Designing an antibody Fv against a ribosome recycling factor domain

The target is a ribosome recycling factor domain-containing protein from Cytophagales.

Target sequence: MTRRLNLSKQAKNEAEEGKISIRNARKDANDQLKKLQKEGTAEDDVKRAEEKVQALTDGYVKKIDEILEQKEKEIMTV

Starting heavy chain (HC) and light chain (LC), each numbered sequentially: VH: QVQLQQSGTELMRPGASVKISCKAFGYTSNASGTNWMKQRPGQGLDWIGYIIPLINLATNNRKFKGKATLTVDRSSSTAYMELSSLTSEDSAVYYCARGTHGAGSFNYWGQGTLVTVSA VL: DIVLTQSPTYLAVSLGQRATISCRASESVYYEGDIYLHWYQQKPGQPPKLLIYRASNLESGIPARFSGSGSRTDFTLTINPVETDDVATYYCQQGNSLPYTFGSGTKLEIK

Backbone model:
């Protein structure tokens, strides 16, 4: 019981570490897009790029969640 | 418990390239990243970047774009950093590190790899 | 980039006394109520060792005489009491924004 709970907590923490990395990468990308907009890039182009960044990062987060769910099942399954 | 073991000391000539390895032992997840840091003698730490194996996402500090290339071999649990076009400015100890607190902190570190670039 | 300014650069403290090391961030290190400011100890020839994560959480295996506090952009690492094993360089680090950045370091000595 305690060993399985500790492994599950570690898996959750590892997944959260990955999600934080993805969130920080999204924030950095969006900051660069705002900079490009101020430097003359068209607002529609920036908006499209921001939407692509959001879609990519949502997909990455979903993939991490799927792997976490699979790992948690493996830890708890006999 | 995670252990990170880095490849050994590199004595390099200017203009060459070097590839440093960081092998993970113990429980690690492909969902979290391996980070790389540079520390010149007697100086502080610069974050170079990270790579997340699950999604093959490598993100570099702009300071190291064109200098450092991060890759990973998932089958061997080994991350790599290649430094190109070496100069004396690249002489440093390089560390790999991982975090497990979900905080962007680093609680597991490799032992460091000394790279010395001769004049 | 978030600049982390540590003070003092050099700190000499008598054994058994309190050491206080400051880290000031040029921008917020908060995200959704969580603090992404961390502290490390580094001895010569060794990698850094995590002491405190999220401003105030003690890492496993670190003595309770190490503690962290702070809010907004001003953070403090406290060592009380200082022991001979604490001779090292101390760094703060932020994990809130890319690039991740470290403070310039504070070298602790016993006087």
């Amino acid at each position: 019981m305690t060993r399985r709970l500790n492994l599950s907590k570690q898996a959750k923490n590892e997944a959260e570490e990955g999600k934080i990395s993805i969130r920080n990468a999204r924030k950095d990308a969006n900051d660069q897009l705002k900079k490009l907009q101020k430097e003359g890039t068209a607002e529609d182009d920036v908006k499209r790029a921001e939407e692509k960044v959001q879609a990519l990062t949502d997909g990455y987060v979903k993939k991490i969640d799927e792997i976490l769910e699979q790992k948690e099942k493996e830890i708890m399954t006999v | 418990q995670v252990q990170l073991q880095q490849s050994g000391t590199e004595l390099m000539r200017p203009g060459a390239s070097v590839k440093i390895s960081c092998k993970a032992f113990g429980y690690t997840s492909n969902a979290s990243g391996t980070n790389w840091m540079k520390q010149r003698p007697g100086q502080g730490l610069d974050w170079i970047g990270y790579i997340i194996p699950l999604i093959n996402l490598a993100t570099n500090n702009r300071k190291f774009k064109g200098k450092a290339t991060l890759t990973v071999d998932r089958s061997s649990s080994t991350a790599y950093m290649e430094l190109s076009s070496l100069t004396s400015e690249d002489s440093a100890v390089y560390y790999c590190a991982r975090g497990t607190h979900g905080a962007g902190s680093f609680n597991y570190w490799g032992q460091g790899t000394l790279v010395t670039v001769s004049a | 980039d978030i600049v982390l300014t540590q003070s003092p650069t050099y700190l000499a403290v008598s054994l058994g006394q309190r050491a206080t090391i400051s880290c000031r961030a040029s921008e917020s290190v908060y995200y959704e109520g969580d603090i992404y400011l961390h502290w490390y100890q580094q001895k010569p020839g060794q990698p850094p060792k995590l002491l405190i994560y999220r401003a105030s959480n003690l890492e496993s295996g670190i003595p309770a005489r190490f503690s962290g506090s702070g809010s907004r952009t001003d953070f403090t690492l406290t060592i009380n009491p200082v022991e001979t094993d604490d001779v090292a360089t101390y760094y703060c680090q932020q994990g809130n924004s890319l690039p991740y950045t470290f403070g310039s370091g504070t070298k602790l000595e016993i006087k």

All structures and binding outcomes here are computed predictions, and none has been measured in an experiment.

Q: What happens when the starting design takes HC A31M and HC G33A?

A: The pair is predicted to strengthen binding and becomes the baseline. Neither original residue has a steady target contact. HC M31 now packs against target E14, A15, I64 and I67, while HC A33 only grazes target S21. The pose shifts, adding a hydrogen bond from HC S29 to target E14 and packing between HC I52 and target S21. The long, nonpolar methionine plausibly suits this largely hydrophobic patch, though neither replacement is tested alone.

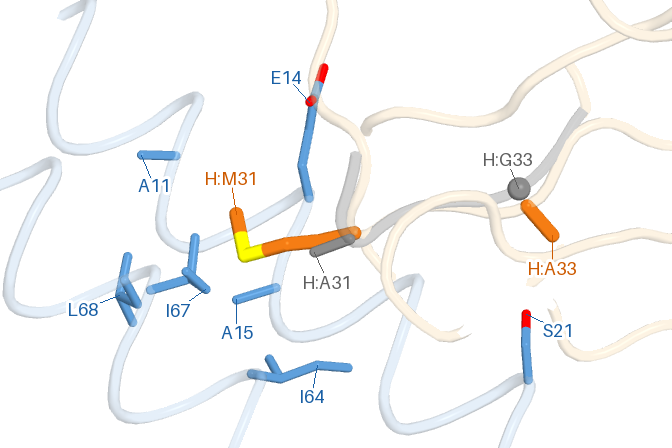
HC A31M and HC G33A near target E14, A15, S21, I64 and I67, with old side chains gray, new ones orange and target residues blue. Throughout, dashed lines are the polar contacts of just the one model drawn; the text counts only contacts that most of the models share.

Q: How does the baseline respond to HC T100S with LC Y31D?

A: Predicted binding weakens sharply, so neither is kept. HC T100 rests against target E14, and LC Y31 against target R23. The variant sits in a different pose, where the serine brushes target D28 and the aspartate forms a salt bridge with target K38. That charge pair apparently cannot make up for the lost arrangement.

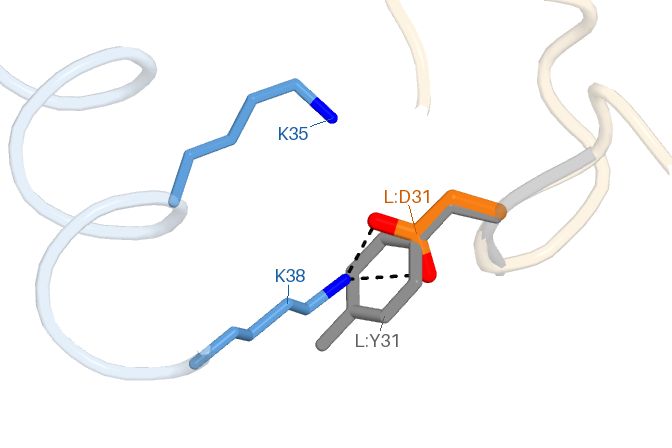
LC Y31D near target K35 and K38, with the old binder laid onto the new pose.

Q: What do LC Y31N and LC G95D do together?

A: They are predicted to weaken binding greatly, and the baseline stands. LC D95 keeps the glycine's backbone hydrogen bond to target N24, but LC N31 loses the tyrosine's packing against target R23, and LC Y36 comes away from target I20. A broad aromatic ring may lie along the arginine better than a small amide can.

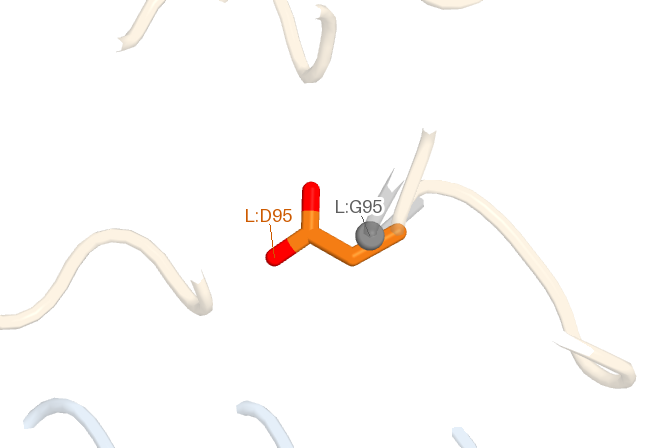
LC G95D, with no target residue near enough to be drawn.

Q: What is the effect of HC Y27A and HC I52P?

A: Binding is expected to be far weaker, and both are dropped. In the baseline, HC Y27 packs against target Q10 and HC I52 against target S21. The variant cannot be placed reliably, so its contacts are unknown. Alanine removes a large ring and proline restricts the backbone, and either could be responsible.

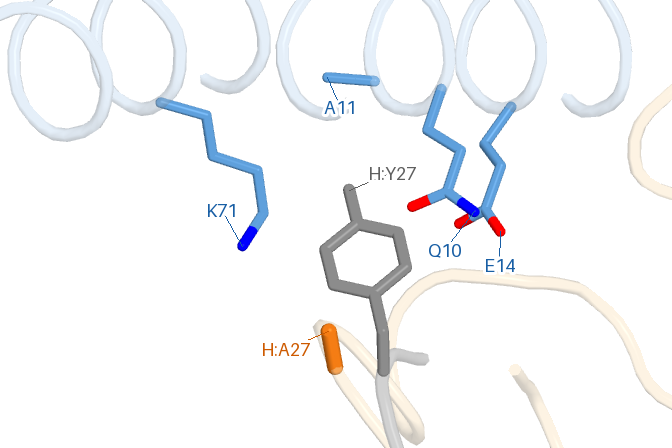
HC Y27A laid onto the earlier pose, near target Q10, A11, E14 and K71.

Q: How does a design with HC M31A and HC G104R fare?

A: Its modelled binding is much weaker, so the baseline stays. The alanine touches target G18 and I64 but gives up the methionine's contacts with target E14, A15 and I67. The arginine trades the glycine's backbone hydrogen bond to target E17 for hydrogen bonds to target N24 and a salt bridge with target D28. As the pose shifts, HC Y50 moves from target S21 to D28. The new polar contacts seem a poor exchange for those lost.

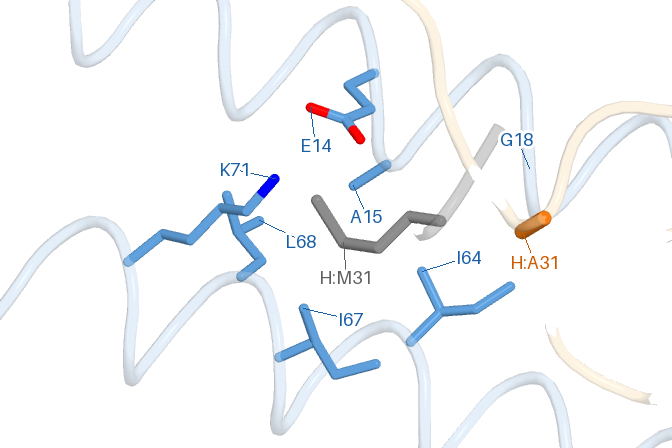
HC M31A among target E14, A15, G18, I64 and I67.

Q: What follows from pairing HC S29L with LC Y31D?

A: A large loss in predicted binding follows, and the pair is set aside. HC S29 hydrogen-bonds to target E14 through both backbone and side chain, and leucine has no hydroxyl to offer. In a different pose, it lies against target Y60, while LC D31 forms salt bridges with target K34 and K38 in place of the tyrosine's contact with target R23.

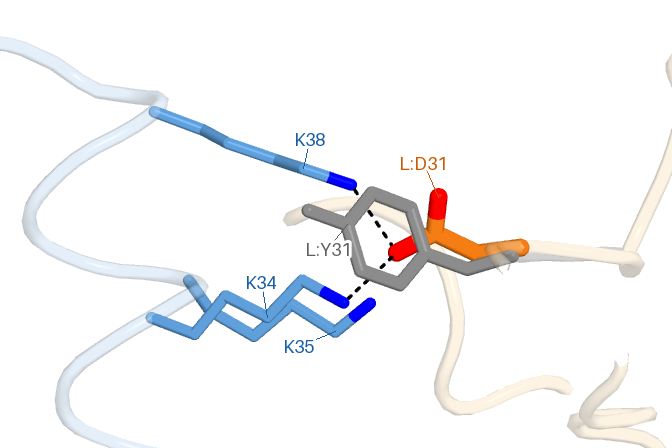
LC Y31D near target K34, K35 and K38, with the old binder laid onto the new pose.

Q: What if the replacements are HC Y50M and HC H101L?

A: They are predicted to weaken binding severely and are not retained. HC Y50 packs against target S21 and hydrogen-bonds to its backbone, whereas HC H101 only skims target N13 and E17. No dependable pose emerges for the variant. Losing the tyrosine's ring and hydroxyl is a plausible cause, though the leucine may contribute.

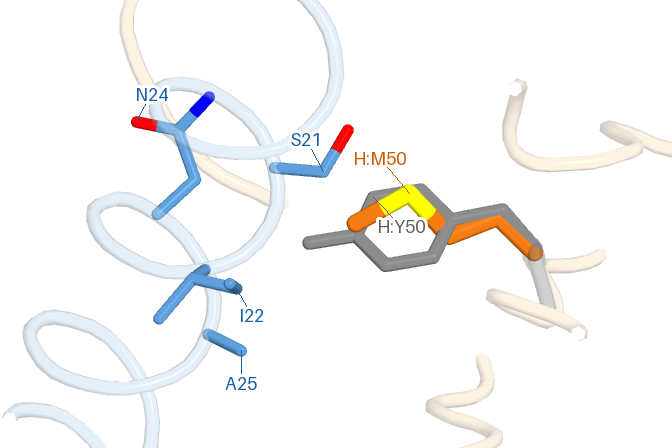
HC Y50M laid onto the earlier pose, beside target S21, I22, N24 and A25.

Q: How do HC A103Y and HC G104H affect the design?

A: Computed binding falls steeply, leaving the baseline in place. Both small residues hydrogen-bond to target E17 through their backbones. In the shifted pose those bonds are gone: the tyrosine grazes target N24, and the histidine packs against it and hydrogen-bonds to target D28. HC Y50 again leaves target S21. Bulky side chains may keep this loop from settling around the glutamate.

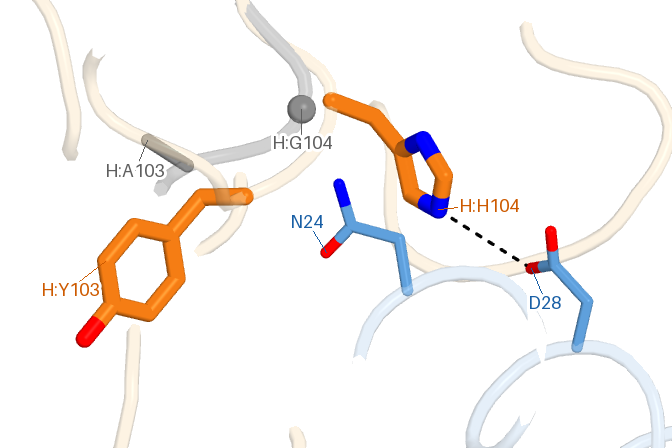
HC A103Y and HC G104H near target N24 and D28, with the old binder laid onto the new pose.

Q: What comes of HC S29H with LC Y31E?

A: This design is expected to bind far more weakly and is discarded. In its different pose, the histidine sits against target A25, without the serine's hydrogen bonds to target E14. The glutamate finds no steady partner, although its charge might seem to suit target R23, where the tyrosine packs.

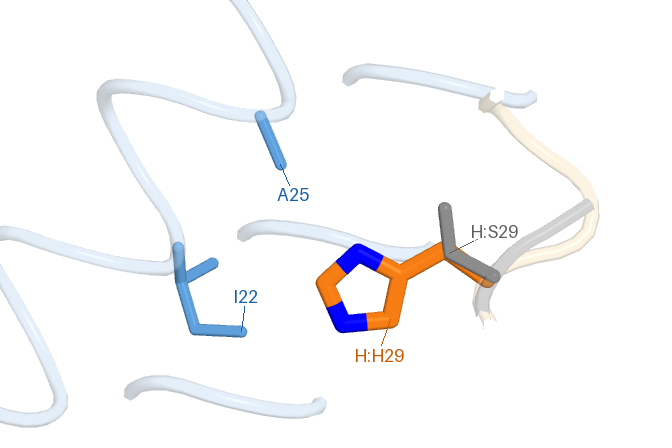
HC S29H near target I22 and A25, with the old binder laid onto the new pose.

Q: How does HC Y27R with HC G99S compare with the baseline?

A: Predicted binding is much weaker, so neither carries forward. Where the tyrosine packs against target Q10, the arginine hydrogen-bonds to it and adds a salt bridge with target E14. The serine packs against target E17, which the glycine hardly reaches. These contacts look favorable and do not explain the result.

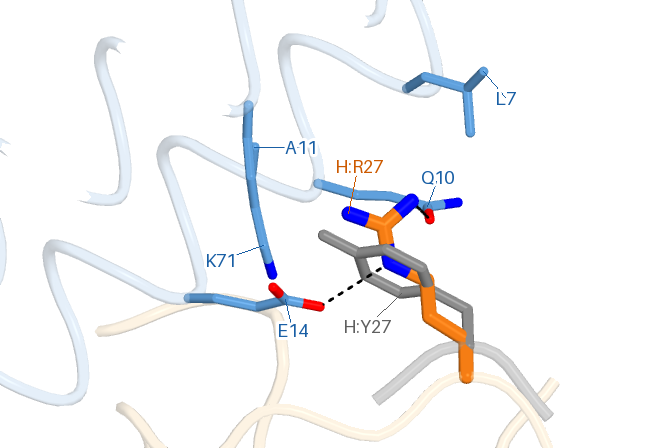
HC Y27R near target L7, Q10, A11, E14 and K71.

Q: What happens with HC Y50V and HC T100P?

A: Modelled binding weakens drastically, and the baseline holds. The original residues contact target S21 and E14 respectively, but the variant's placement is too uncertain to read. Valine cannot make the tyrosine's side-chain hydrogen bond, and proline may distort its loop.

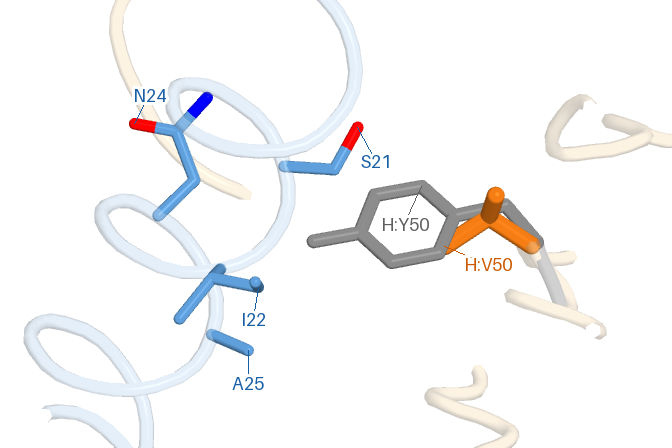
HC Y50V laid onto the earlier pose, beside target S21, I22, N24 and A25.

Q: What about HC Y50S together with LC L98R?

A: The pair is predicted to weaken binding greatly and is left behind. In the baseline, HC Y50 holds target S21 and LC L98 lies against target N24 and D28. The variant has no trustworthy pose, so nothing shows the arginine pairing with that aspartate. Serine keeps a hydroxyl but probably lacks the tyrosine's reach.

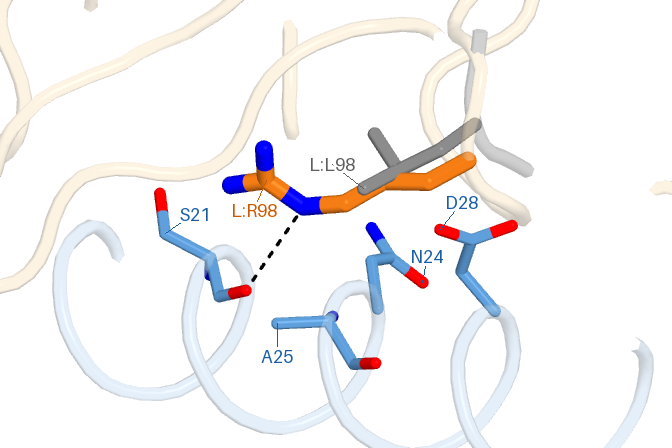
LC L98R near target S21, N24, A25 and D28.

Q: What results from HC L54V and LC Y36I?

A: Predicted binding strengthens, making this the new baseline. The leucine packs against target K63, I64 and I67, of which the valine keeps only I67, and the isoleucine loses the tyrosine's contact with target I20. Elsewhere, HC Y27 exchanges packing against target Q10 for a backbone hydrogen bond to it and reaches target I75. HC T28 gains a hydrogen bond to target E14, while HC S32 leaves target E17. The smaller side chains may let the first HC loop seat better, since their own contacts do not explain the gain.

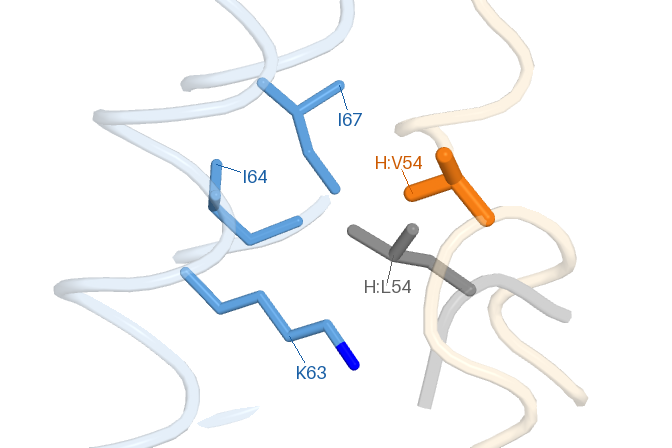
HC L54V beside target K63, I64 and I67.

Q: How does this baseline respond to HC S29T and HC T100N?

A: Predicted binding is essentially unchanged, so the baseline is kept. HC T29 preserves the serine's hydrogen bonds to target E14 and packing against target K71, and also touches target A11. HC N100, like the threonine before it, only brushes the target. HC Y27 shifts its packing from target I75 back to Q10. The hydroxyl retained in HC T29 may be why that replacement is tolerated.

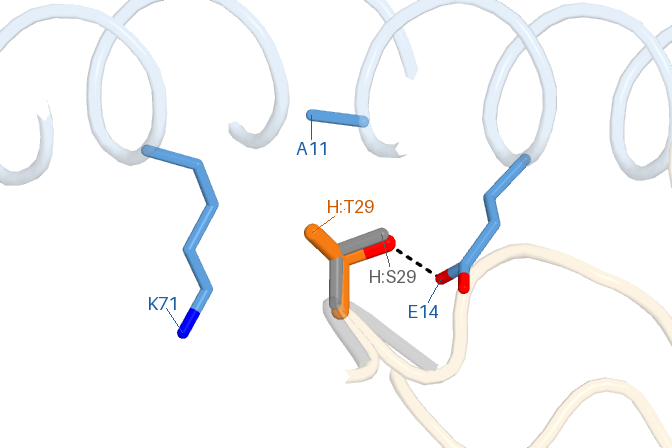
HC S29T near target A11, E14 and K71.

Q: What do HC Y27W and HC S32F do?

A: They are expected to weaken binding sharply, and neither is adopted. The tryptophan packs against target E14, giving up the tyrosine's contacts with target L7, Q10 and I75. The phenylalanine touches target E14 as the serine does, but HC N30 loses its backbone hydrogen bond there. The larger side chains may crowd the loop around this glutamate.

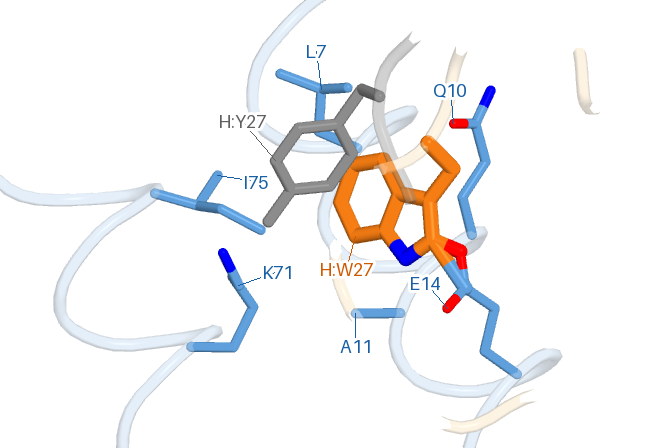
HC Y27W near target L7, Q10, E14 and I75.

The best design overall carries HC A31M, HC G33A, HC L54V and LC Y36I, and is predicted to bind far more strongly than the start, with a confidently modelled interface.

Final sequence: VH: QVQLQQSGTELMRPGASVKISCKAFGYTSNMSATNWMKQRPGQGLDWIGYIIPVINLATNNRKFKGKATLTVDRSSSTAYMELSSLTSEDSAVYYCARGTHGAGSFNYWGQGTLVTVSA VL: DIVLTQSPTYLAVSLGQRATISCRASESVYYEGDIILHWYQQKPGQPPKLLIYRASNLESGIPARFSGSGSRTDFTLTINPVETDDVATYYCQQGNSLPYTFGSGTKLEIK

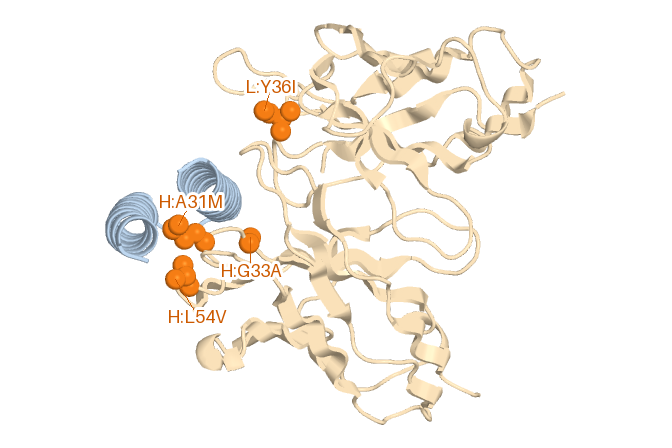
The whole final complex, with the target pale blue, the binder pale orange and side chains that differ from the start as orange spheres.

The predictions favor a long, nonpolar side chain at HC position 31, where methionine meets target A11, A15, I64, I67 and L68. Aliphatic HC I52, V54, I55 and L57 extend that packing across target I22, Y60, I64 and I67. Target E14 takes hydrogen bonds from HC T28, S29 and N30, with a small hydroxyl side chain preferred at HC position 29. Target E17 takes backbone hydrogen bonds from HC H101, G102 and A103, in a loop that appears to need small residues at HC positions 103 and 104.

Tyrosine is favored at HC position 27 against target L7 and I75, at HC position 50 against target S21, and at LC position 31 against target R23. LC G95, L98 and Y100 hold target N24, and HC R62 pairs with target D28.

The predictions argue against replacing those tyrosines, adding bulk around the two target glutamates, putting proline in the contact loops, or trading packing for a new salt bridge. Because all replacements come in pairs, these preferences for individual positions remain inferences.